# Substitutions in a nanobody against a Microvirga KTSC domain-containing protein

The target is a KTSC domain-containing protein from Microvirga, possibly a single domain of it.

Target sequence: MSGYDRSSSQEAANIQTFGSDVKDATVLSEGNVFVVQVETAQGDFFSLPHTSYAAASATAERLLCA

Starting nanobody, numbered sequentially rather than by an antibody scheme: QVQLQESGGGLVQAGGSLRLSCAASGSTISTNTMGWYRQAPGKQRELVAVILRGMIDYADSVKGRFTISRDNAKNTVYLQMDSLRPEDTAVYYCNAIAFGRRLESYWGQGTQVTVSS

Backbone model:
């Protein structure tokens, strides 16, 4: 995930895309892949595979802290 | 049901380029997590690249050389592979993880990429 970087308006839009709807984000290890499993406030799920635990953990933190 | 068909593999010399395509049917890829994995003989399958909306991630071994992209109108995801090396030799698989009430994962049949030195 790109950083939430520059203007408040752009950062807020990025958060609304991924962070504002997130109810839960859990990092799972599936073989050599680290997956952020995300549940939205609306009860839908999506999955974000990552190549490292550090990347997955950072994604989960961003989604939950948005 | 989502069906995925990879294409674009083949034999190429080191330093060369290939573009892999993954055409999807049965579901729109715009909301799915789409990814490329690869598996060399005798090794575990590894994640190469993944895309969901504006989020993209790459394996360290391919950063700067490979680019994942998608064309929602054609319902197709791509992997542009530049500066190929012999260690990139593998079967490449397309993967889709559907957004929704249940996570469902779909795999293509794979396309062989062989990089000669």
């Amino acid at each position: 995930m790109s950083g939430y970087d520059r203007s408040s308006s752009q950062e807020a839009a990025n958060i609304q895309t991924f962070g504002s709807d997130v109810k839960d984000a859990t990092v799972l290890s599936e073989g050599n892949v680290f997956v952020v499993q995300v549940e939205t406030a609306q009860g839908d799920f999506f999955s974000l595979p990552h190549t490292s635990y550090a990347a997955a953990s950072a994604t989960a933190e961003r989604l939950l802290c948005a | 049901q989502v069906q995925l068909q990879e294409s674009g593999g083949g034999l190429v010399q080191a330093g060369g380029s290939l573009r892999l395509s993954c055409a999807a049917s049965g579901s729109t890829i715009s909301t799915n997590t789409m990814g490329w994995y690869r598996q060399a003989p005798g090794k575990q399958r590894e994640l190469v690249a993944v895309i969901l909306r504006g989020m993209i991630d790459y394996a360290d071994s391919v950063k700067g050389r490979f680019t994942i992209s998608r064309d929602n109108a054609k319902n197709t995801v791509y992997l542009q592979m530049d500066s190929l090396r012999p260690e990139d030799t593998a079967v490449y698989y397309c993967n889709a993880i559907a957004f929704g009430r249940r996570l469902e994962s779909y795999w293509g049949q794979g396309t062989q990429v062989t990089v000669s030195s």

All structures and binding outcomes here are computed predictions, and none comes from an experiment.

## Round 1: tyrosine 58 to phenylalanine, glycine 100 to methionine

In the starting nanobody, the first parent, Tyr58 of CDR2 grazes target Thr51, and Gly100 of CDR3 makes a backbone-to-backbone hydrogen bond with target Phe45. Carrying phenylalanine at 58 and methionine at 100, the binder is predicted to bind far worse than the parent.

No reliable complex emerges, and the parent stays. A side chain at 100 may hinder the close approach to the target's strand, but the two substitutions cannot be judged separately.

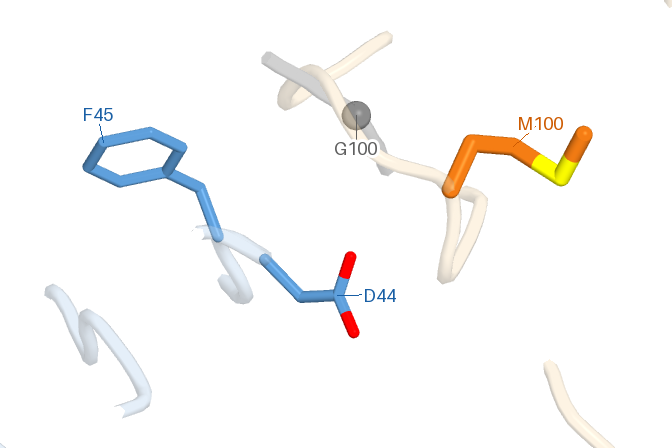
Glycine 100 to methionine near target Asp44 and Phe45, with the old residue gray, the new one orange and the target blue. Here and below, any dashes link polar atoms that lie close in one sampled model; the text follows the consensus of the predictions, so the two can differ.

## Round 2: glycine 54 to alanine, leucine 103 to valine

Binder Gly54, in CDR2, has no consistent partner, while Leu103, in CDR3, rests on target Gln37, Phe45, Phe46 and Ser47. With alanine and valine in their places, the modelled hold on the target is essentially unchanged.

Ala54 remains free, and Val103 meets target Glu30 instead. Binder Phe99 leaves target Phe45, and binder Arg101 loses its hydrogen bonds to the target backbone at Gln42 and Gly43. These CDR3 contacts appear replaceable. The parent is kept.

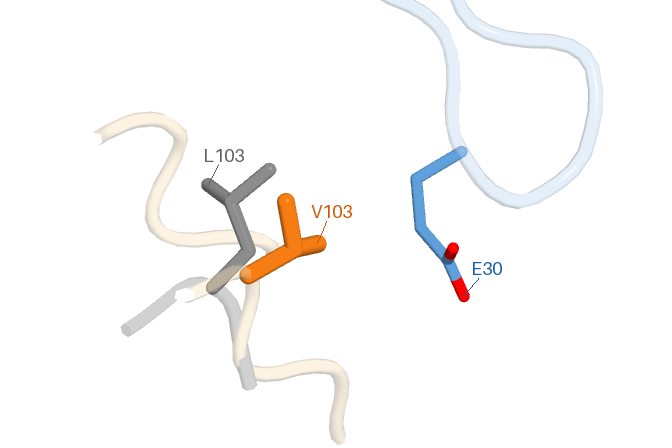
Leucine 103 to valine beside target Glu30, with the old binder overlaid on the new pose.

## Round 3: threonine 33 to lysine

Thr33, in the binder's CDR1, hydrogen-bonds to the backbone of target Ser47 and lies against Ser47 and Pro49. Lysine here is likely a large setback for predicted binding.

The variant cannot be placed with confidence and is dropped. Threonine holds a hydroxyl close to its own backbone, which probably suits a snug site where a long, charged chain does not fit.

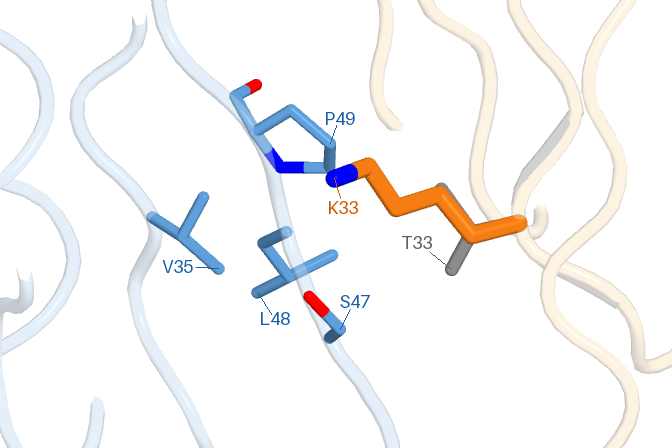
Threonine 33 to lysine, overlaid on the parent's pose, with target Val35, Ser47, Leu48 and Pro49.

## Round 4: glycine 54 to isoleucine, phenylalanine 99 to asparagine

Binder Gly54 makes no lasting contact, and Phe99, in CDR3, lies across target Asp44, Phe45 and Phe46. The variant with isoleucine at 54 and asparagine at 99 is predicted to be a far stronger binder than the parent, and replaces it.

The pose shifts. Ile54 reaches Gln16 on a target helix, while Asn99 keeps only target Phe46. Binder Leu52 gains target Thr17, and the backbones of binder Arg45 and Arg101 hydrogen-bond to target Asn32 and Gln37, respectively. Arg101 gives up its bonds to target Gln42 and Gly43, and binder Leu47 leaves target Val33. Added bulk in CDR2 and reduced bulk in CDR3 may seat the nanobody better, though neither substitution can take the credit alone.

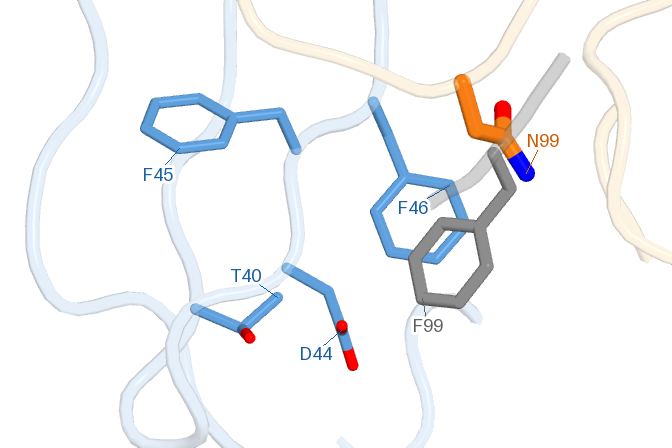
Phenylalanine 99 to asparagine with target Thr40, Asp44, Phe45 and Phe46.

## Round 5: leucine 52 to phenylalanine

Leu52, in the binder's CDR2, sits in a largely hydrophobic patch of target Thr17, Phe18, Phe46 and Leu48, where helix meets strand. Think of phenylalanine here as a downgrade to predicted binding.

The ring touches the same residues, but binder Ile54 loses target Gln16. The patch probably accommodates a flat, bulky ring less well than leucine. The parent stays.

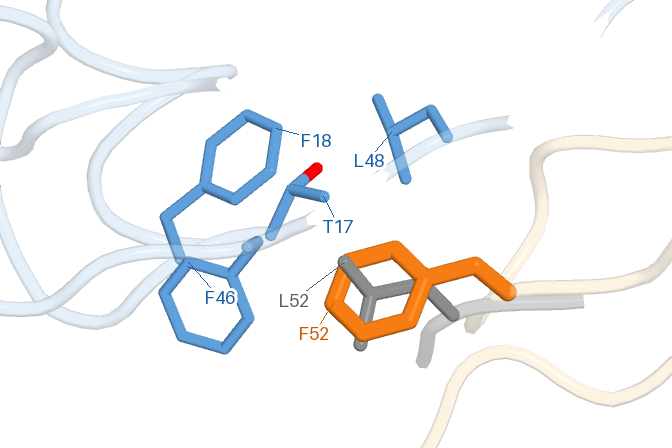
Leucine 52 to phenylalanine among target Thr17, Phe18, Phe46 and Leu48.

## Round 6: leucine 52 to isoleucine, asparagine 99 to serine

Binder Leu52 bridges the target's helix and strand, and Asn99 touches target Phe46. Substituting isoleucine and serine leaves the nanobody a much weaker binder in the prediction.

Ser99 retains its contact. Ile52 keeps target Phe46 and Leu48 but loses Thr17 and Phe18, suggesting that branching nearer the backbone costs it the helix. Serine may contribute too, and neither is kept.

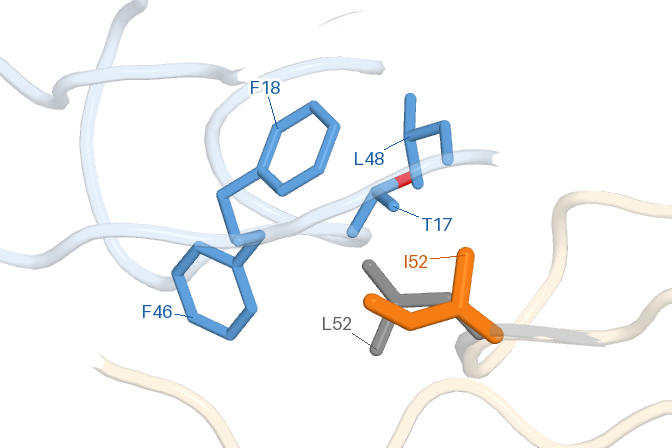
Leucine 52 to isoleucine with target Thr17, Phe18, Phe46 and Leu48.

## Round 7: arginine 53 to lysine, isoleucine 54 to aspartate

In CDR2, binder Arg53 leans on target Thr17 and hydrogen-bonds to its backbone, while Ile54 touches target Gln16. Carrying lysine and aspartate, the binder is expected to bind much like the parent.

Lys53 still meets target Thr17 but bonds to the backbone of Gln16, and Asp54 also hydrogen-bonds to Gln16. Polar contacts seem able to stand in for packing at this part of the helix. The parent is retained.

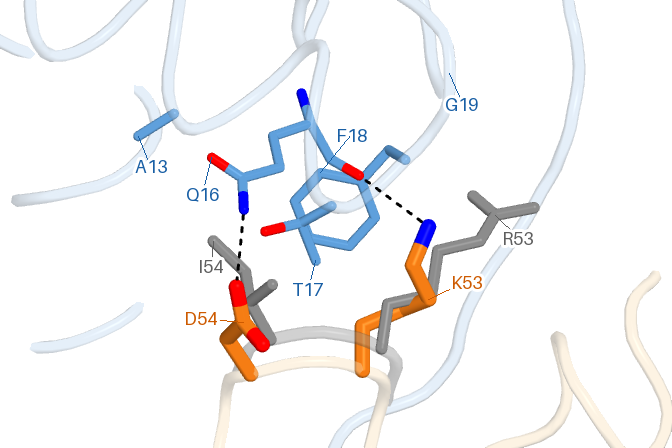
Arginine 53 to lysine and isoleucine 54 to aspartate, with target Ala13, Gln16, Thr17, Phe18 and Gly19.

## Round 8: valine 50 to isoleucine, leucine 52 to lysine

Binder Val50, in CDR2, rests on target Pro49, and Leu52 occupies the hydrophobic patch. With isoleucine at 50 and lysine at 52, the computed hold on the target loosens sharply.

There is no dependable pose, and the pair is discarded. Burying a charge against target Phe18, Phe46 and Leu48 is a plausible cause, although crowding at 50 is not excluded.

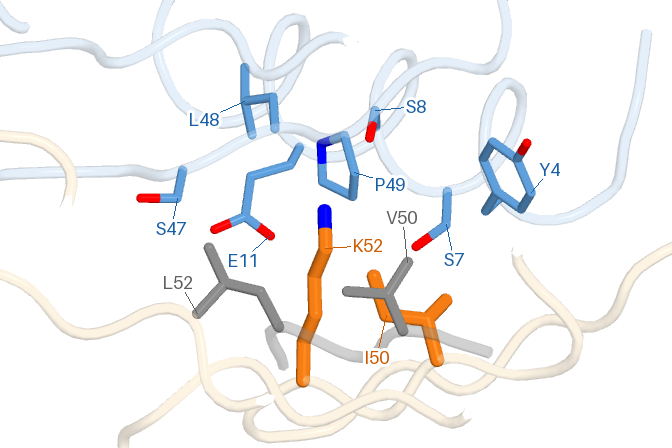
Leucine 52 to lysine and valine 50 to isoleucine, with target Tyr4, Ser7, Ser8, Glu11, Ser47, Leu48 and Pro49.

## Round 9: asparagine 99 to arginine, leucine 103 to phenylalanine

In this parent, Asn99 touches target Phe46, and Leu103 lies on target Glu30 and Val35. The move to arginine and phenylalanine is likely a wash for predicted binding.

Those contacts persist, while Arg99 adds a salt bridge to target Asp44 and Phe103 reaches target Ser47. The cost of desolvating and ordering larger side chains may cancel the gains. The parent stays.

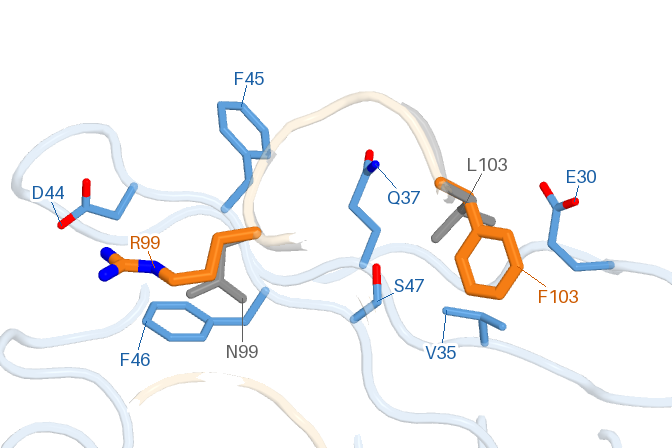
Leucine 103 to phenylalanine and asparagine 99 to arginine, with target Glu30, Val35, Gln37, Asp44, Phe45, Phe46 and Ser47.

## Round 10: leucine 52 to isoleucine, arginine 101 to glycine

Binder Leu52 fills the hydrophobic patch. Arg101, in CDR3, lies against target Phe45 and bonds through its backbone to target Gln37. The isoleucine and glycine variant is modelled as a far weaker binder than the parent.

It finds no convincing placement and is set aside. Isoleucine at 52 is shared with round 6, which casts suspicion on it, but glycine also removes a packing side chain and may slacken CDR3.

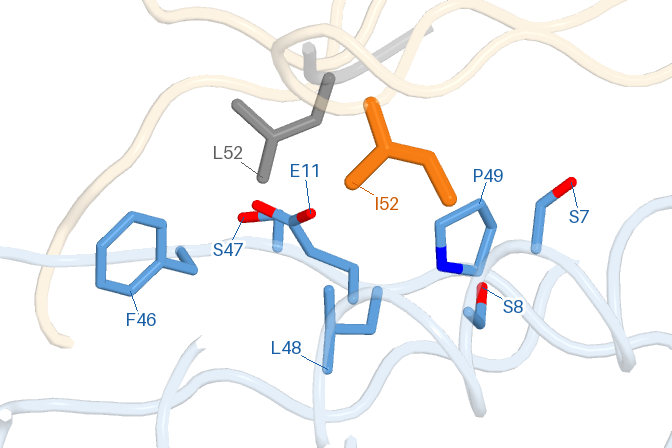
Leucine 52 to isoleucine with target Ser7, Ser8, Glu11, Phe46, Ser47, Leu48 and Pro49.

## Round 11: asparagine 32 to tyrosine

The binder's Asn32, in CDR1, has no stable contact with the target. Think of tyrosine here as an upgrade to predicted binding, making this variant the new parent.

Tyr32 has no stable contact either, so the contacts do not explain the gain. An effect on the loop that carries binder Thr33 is possible.

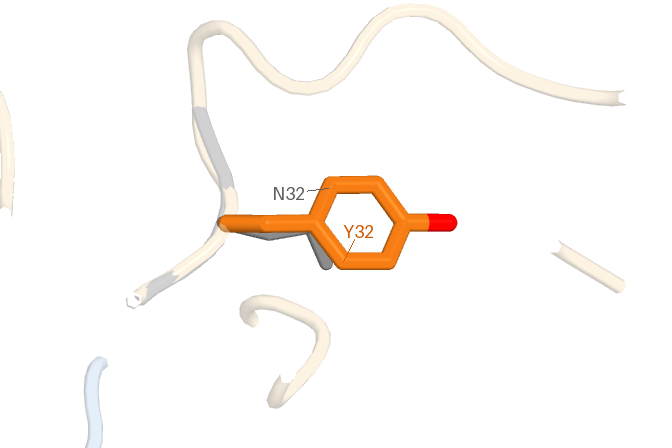
Asparagine 32 to tyrosine, with no target residue near enough to draw.

## Round 12: arginine 53 to phenylalanine

Binder Arg53 still touches target Thr17 and bonds to its backbone. Phenylalanine leaves the nanobody an about equally good binder, as computed.

The hydrogen bond goes, and Phe53 covers target Thr17, Phe18 and Phe46. Binder Leu52 loses target Thr17, Phe18 and Leu48, while binder Thr33 and Val50 pick up Leu48 and binder Leu47 regains target Val33. Coverage of the patch seems to be redistributed without net benefit. The parent is kept.

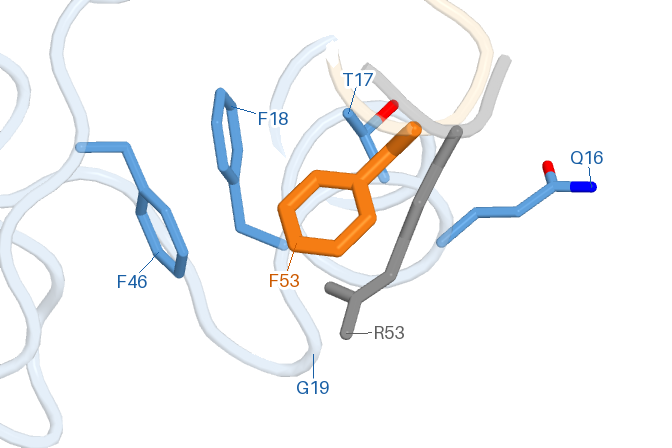
Arginine 53 to phenylalanine with target Gln16, Thr17, Phe18, Gly19 and Phe46.

## Round 13: leucine 52 to phenylalanine

In the parent that now has Tyr32, Leu52 still contacts target Thr17, Phe18, Phe46 and Leu48. Carrying phenylalanine there, the binder is predicted to bind worse than the parent.

Phe52 keeps the same partners, and binder Thr33 even gains target Leu48. As in round 5, the ring probably fits less well despite reaching the same surface. Leucine stays.

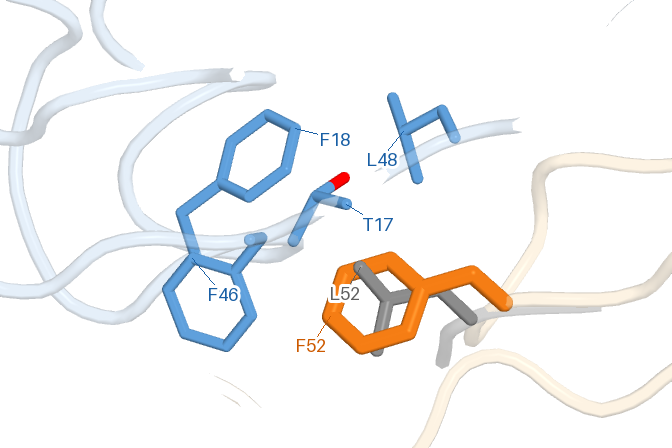
Leucine 52 to phenylalanine beside target Thr17, Phe18, Phe46 and Leu48.

## Round 14: methionine 55 to glutamine, glycine 100 to isoleucine

Binder Met55, in CDR2, nestles among target Thr17, Phe18, Leu48 and Leu63, and Gly100 pairs with the backbone of target Phe45. With glutamine and isoleucine, the predicted hold loosens greatly.

Gln55 retains only target Thr17. The Ile100 backbone bonds to target Gln37 instead of Phe45, and binder Asn99 gains a bond to the backbone of target Ser47. Lost hydrophobic packing, disturbed backbone pairing or both could be responsible. Neither substitution is carried forward.

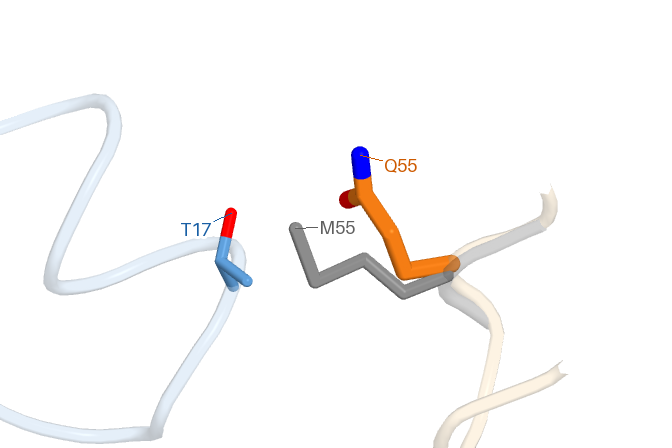
Methionine 55 to glutamine near target Thr17, with the old binder overlaid on the new pose.

## Round 15: leucine 52 to valine

Binder Leu52 spans from target Thr17 and Phe18 to Phe46 and Leu48. Valine is likely a major setback for modelled binding.

No trustworthy complex results, and the parent stands. Valine is hydrophobic but shorter, and branches next to the backbone like isoleucine. This lone substitution supports the inference that the patch needs leucine's reach and shape.

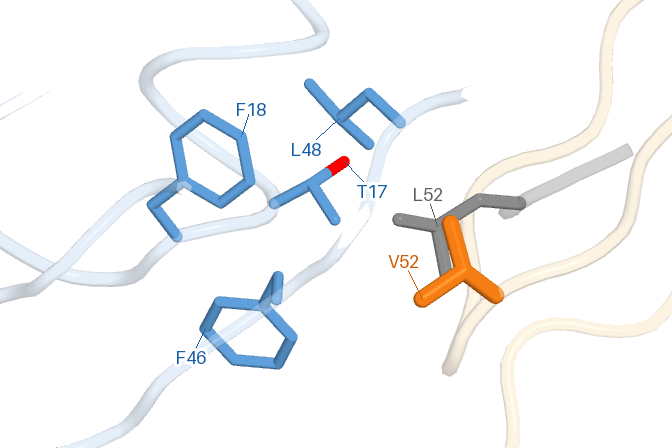
Leucine 52 to valine with target Thr17, Phe18, Phe46 and Leu48.

## Round 16: aspartate 57 to lysine

Binder Asp57, in CDR2, only brushes target His50. The lysine variant is predicted to be a far weaker binder than the parent.

Its pose is uncertain, and it is dropped. So faint a contact does not explain so large a loss, though charge reversal or added length may disturb the loop or its approach to the target.

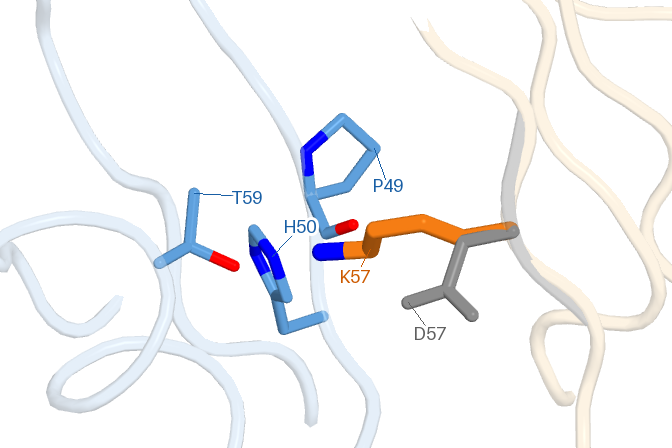
Aspartate 57 to lysine, overlaid on the parent's pose, with target Pro49, His50 and Thr59.

## The resulting nanobody

The best design is the round 11 variant, combining asparagine 32 to tyrosine, glycine 54 to isoleucine and phenylalanine 99 to asparagine. It is predicted to bind far better than the start, with a confidently modelled interface.

Final sequence: QVQLQESGGGLVQAGGSLRLSCAASGSTISTYTMGWYRQAPGKQRELVAVILRIMIDYADSVKGRFTISRDNAKNTVYLQMDSLRPEDTAVYYCNAIANGRRLESYWGQGTQVTVSS

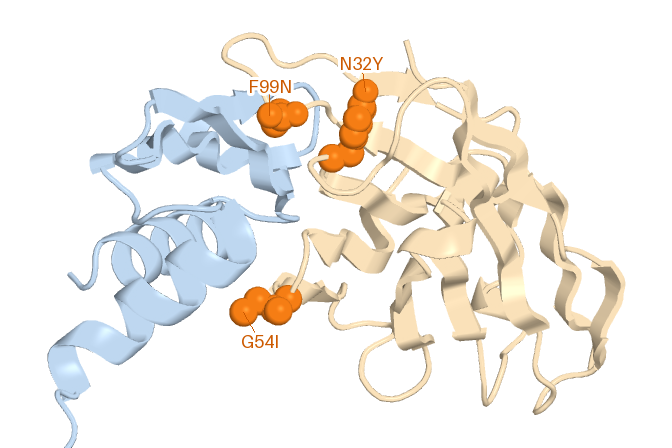
The whole final complex, with the target pale blue, the binder pale orange and the side chains that differ from the start as orange spheres.

## What this target wants from a binder

The predictions favor hydrophobic CDR2 side chains over the patch around target Phe18, Phe46 and Leu48. Binder position 52 is the clearest case for a specific shape: leucine outperforms phenylalanine and valine, and every pair containing isoleucine or lysine there fares far worse. Binder Met55 extends this packing to target Leu63 and probably should stay nonpolar.

Along the target strand from Phe45 to His50, the predictions favor the binder's small, hydrogen-bonding Thr33 and probably Gly100, which is changed only in pairs. Binder Leu47, Val50 and Ile97 supply aliphatic packing around target Pro49.

The favored additions to the binder are Tyr32, for unclear reasons, and Ile54 together with Asn99. Positions 53, 54, 99 and 103 nevertheless accept varied chemistry, and an added salt bridge or aromatic contact there brings no evident gain. The predictions argue against reshaping Leu52, placing lysine at 33 or 57 and, less certainly, adding bulk at 100.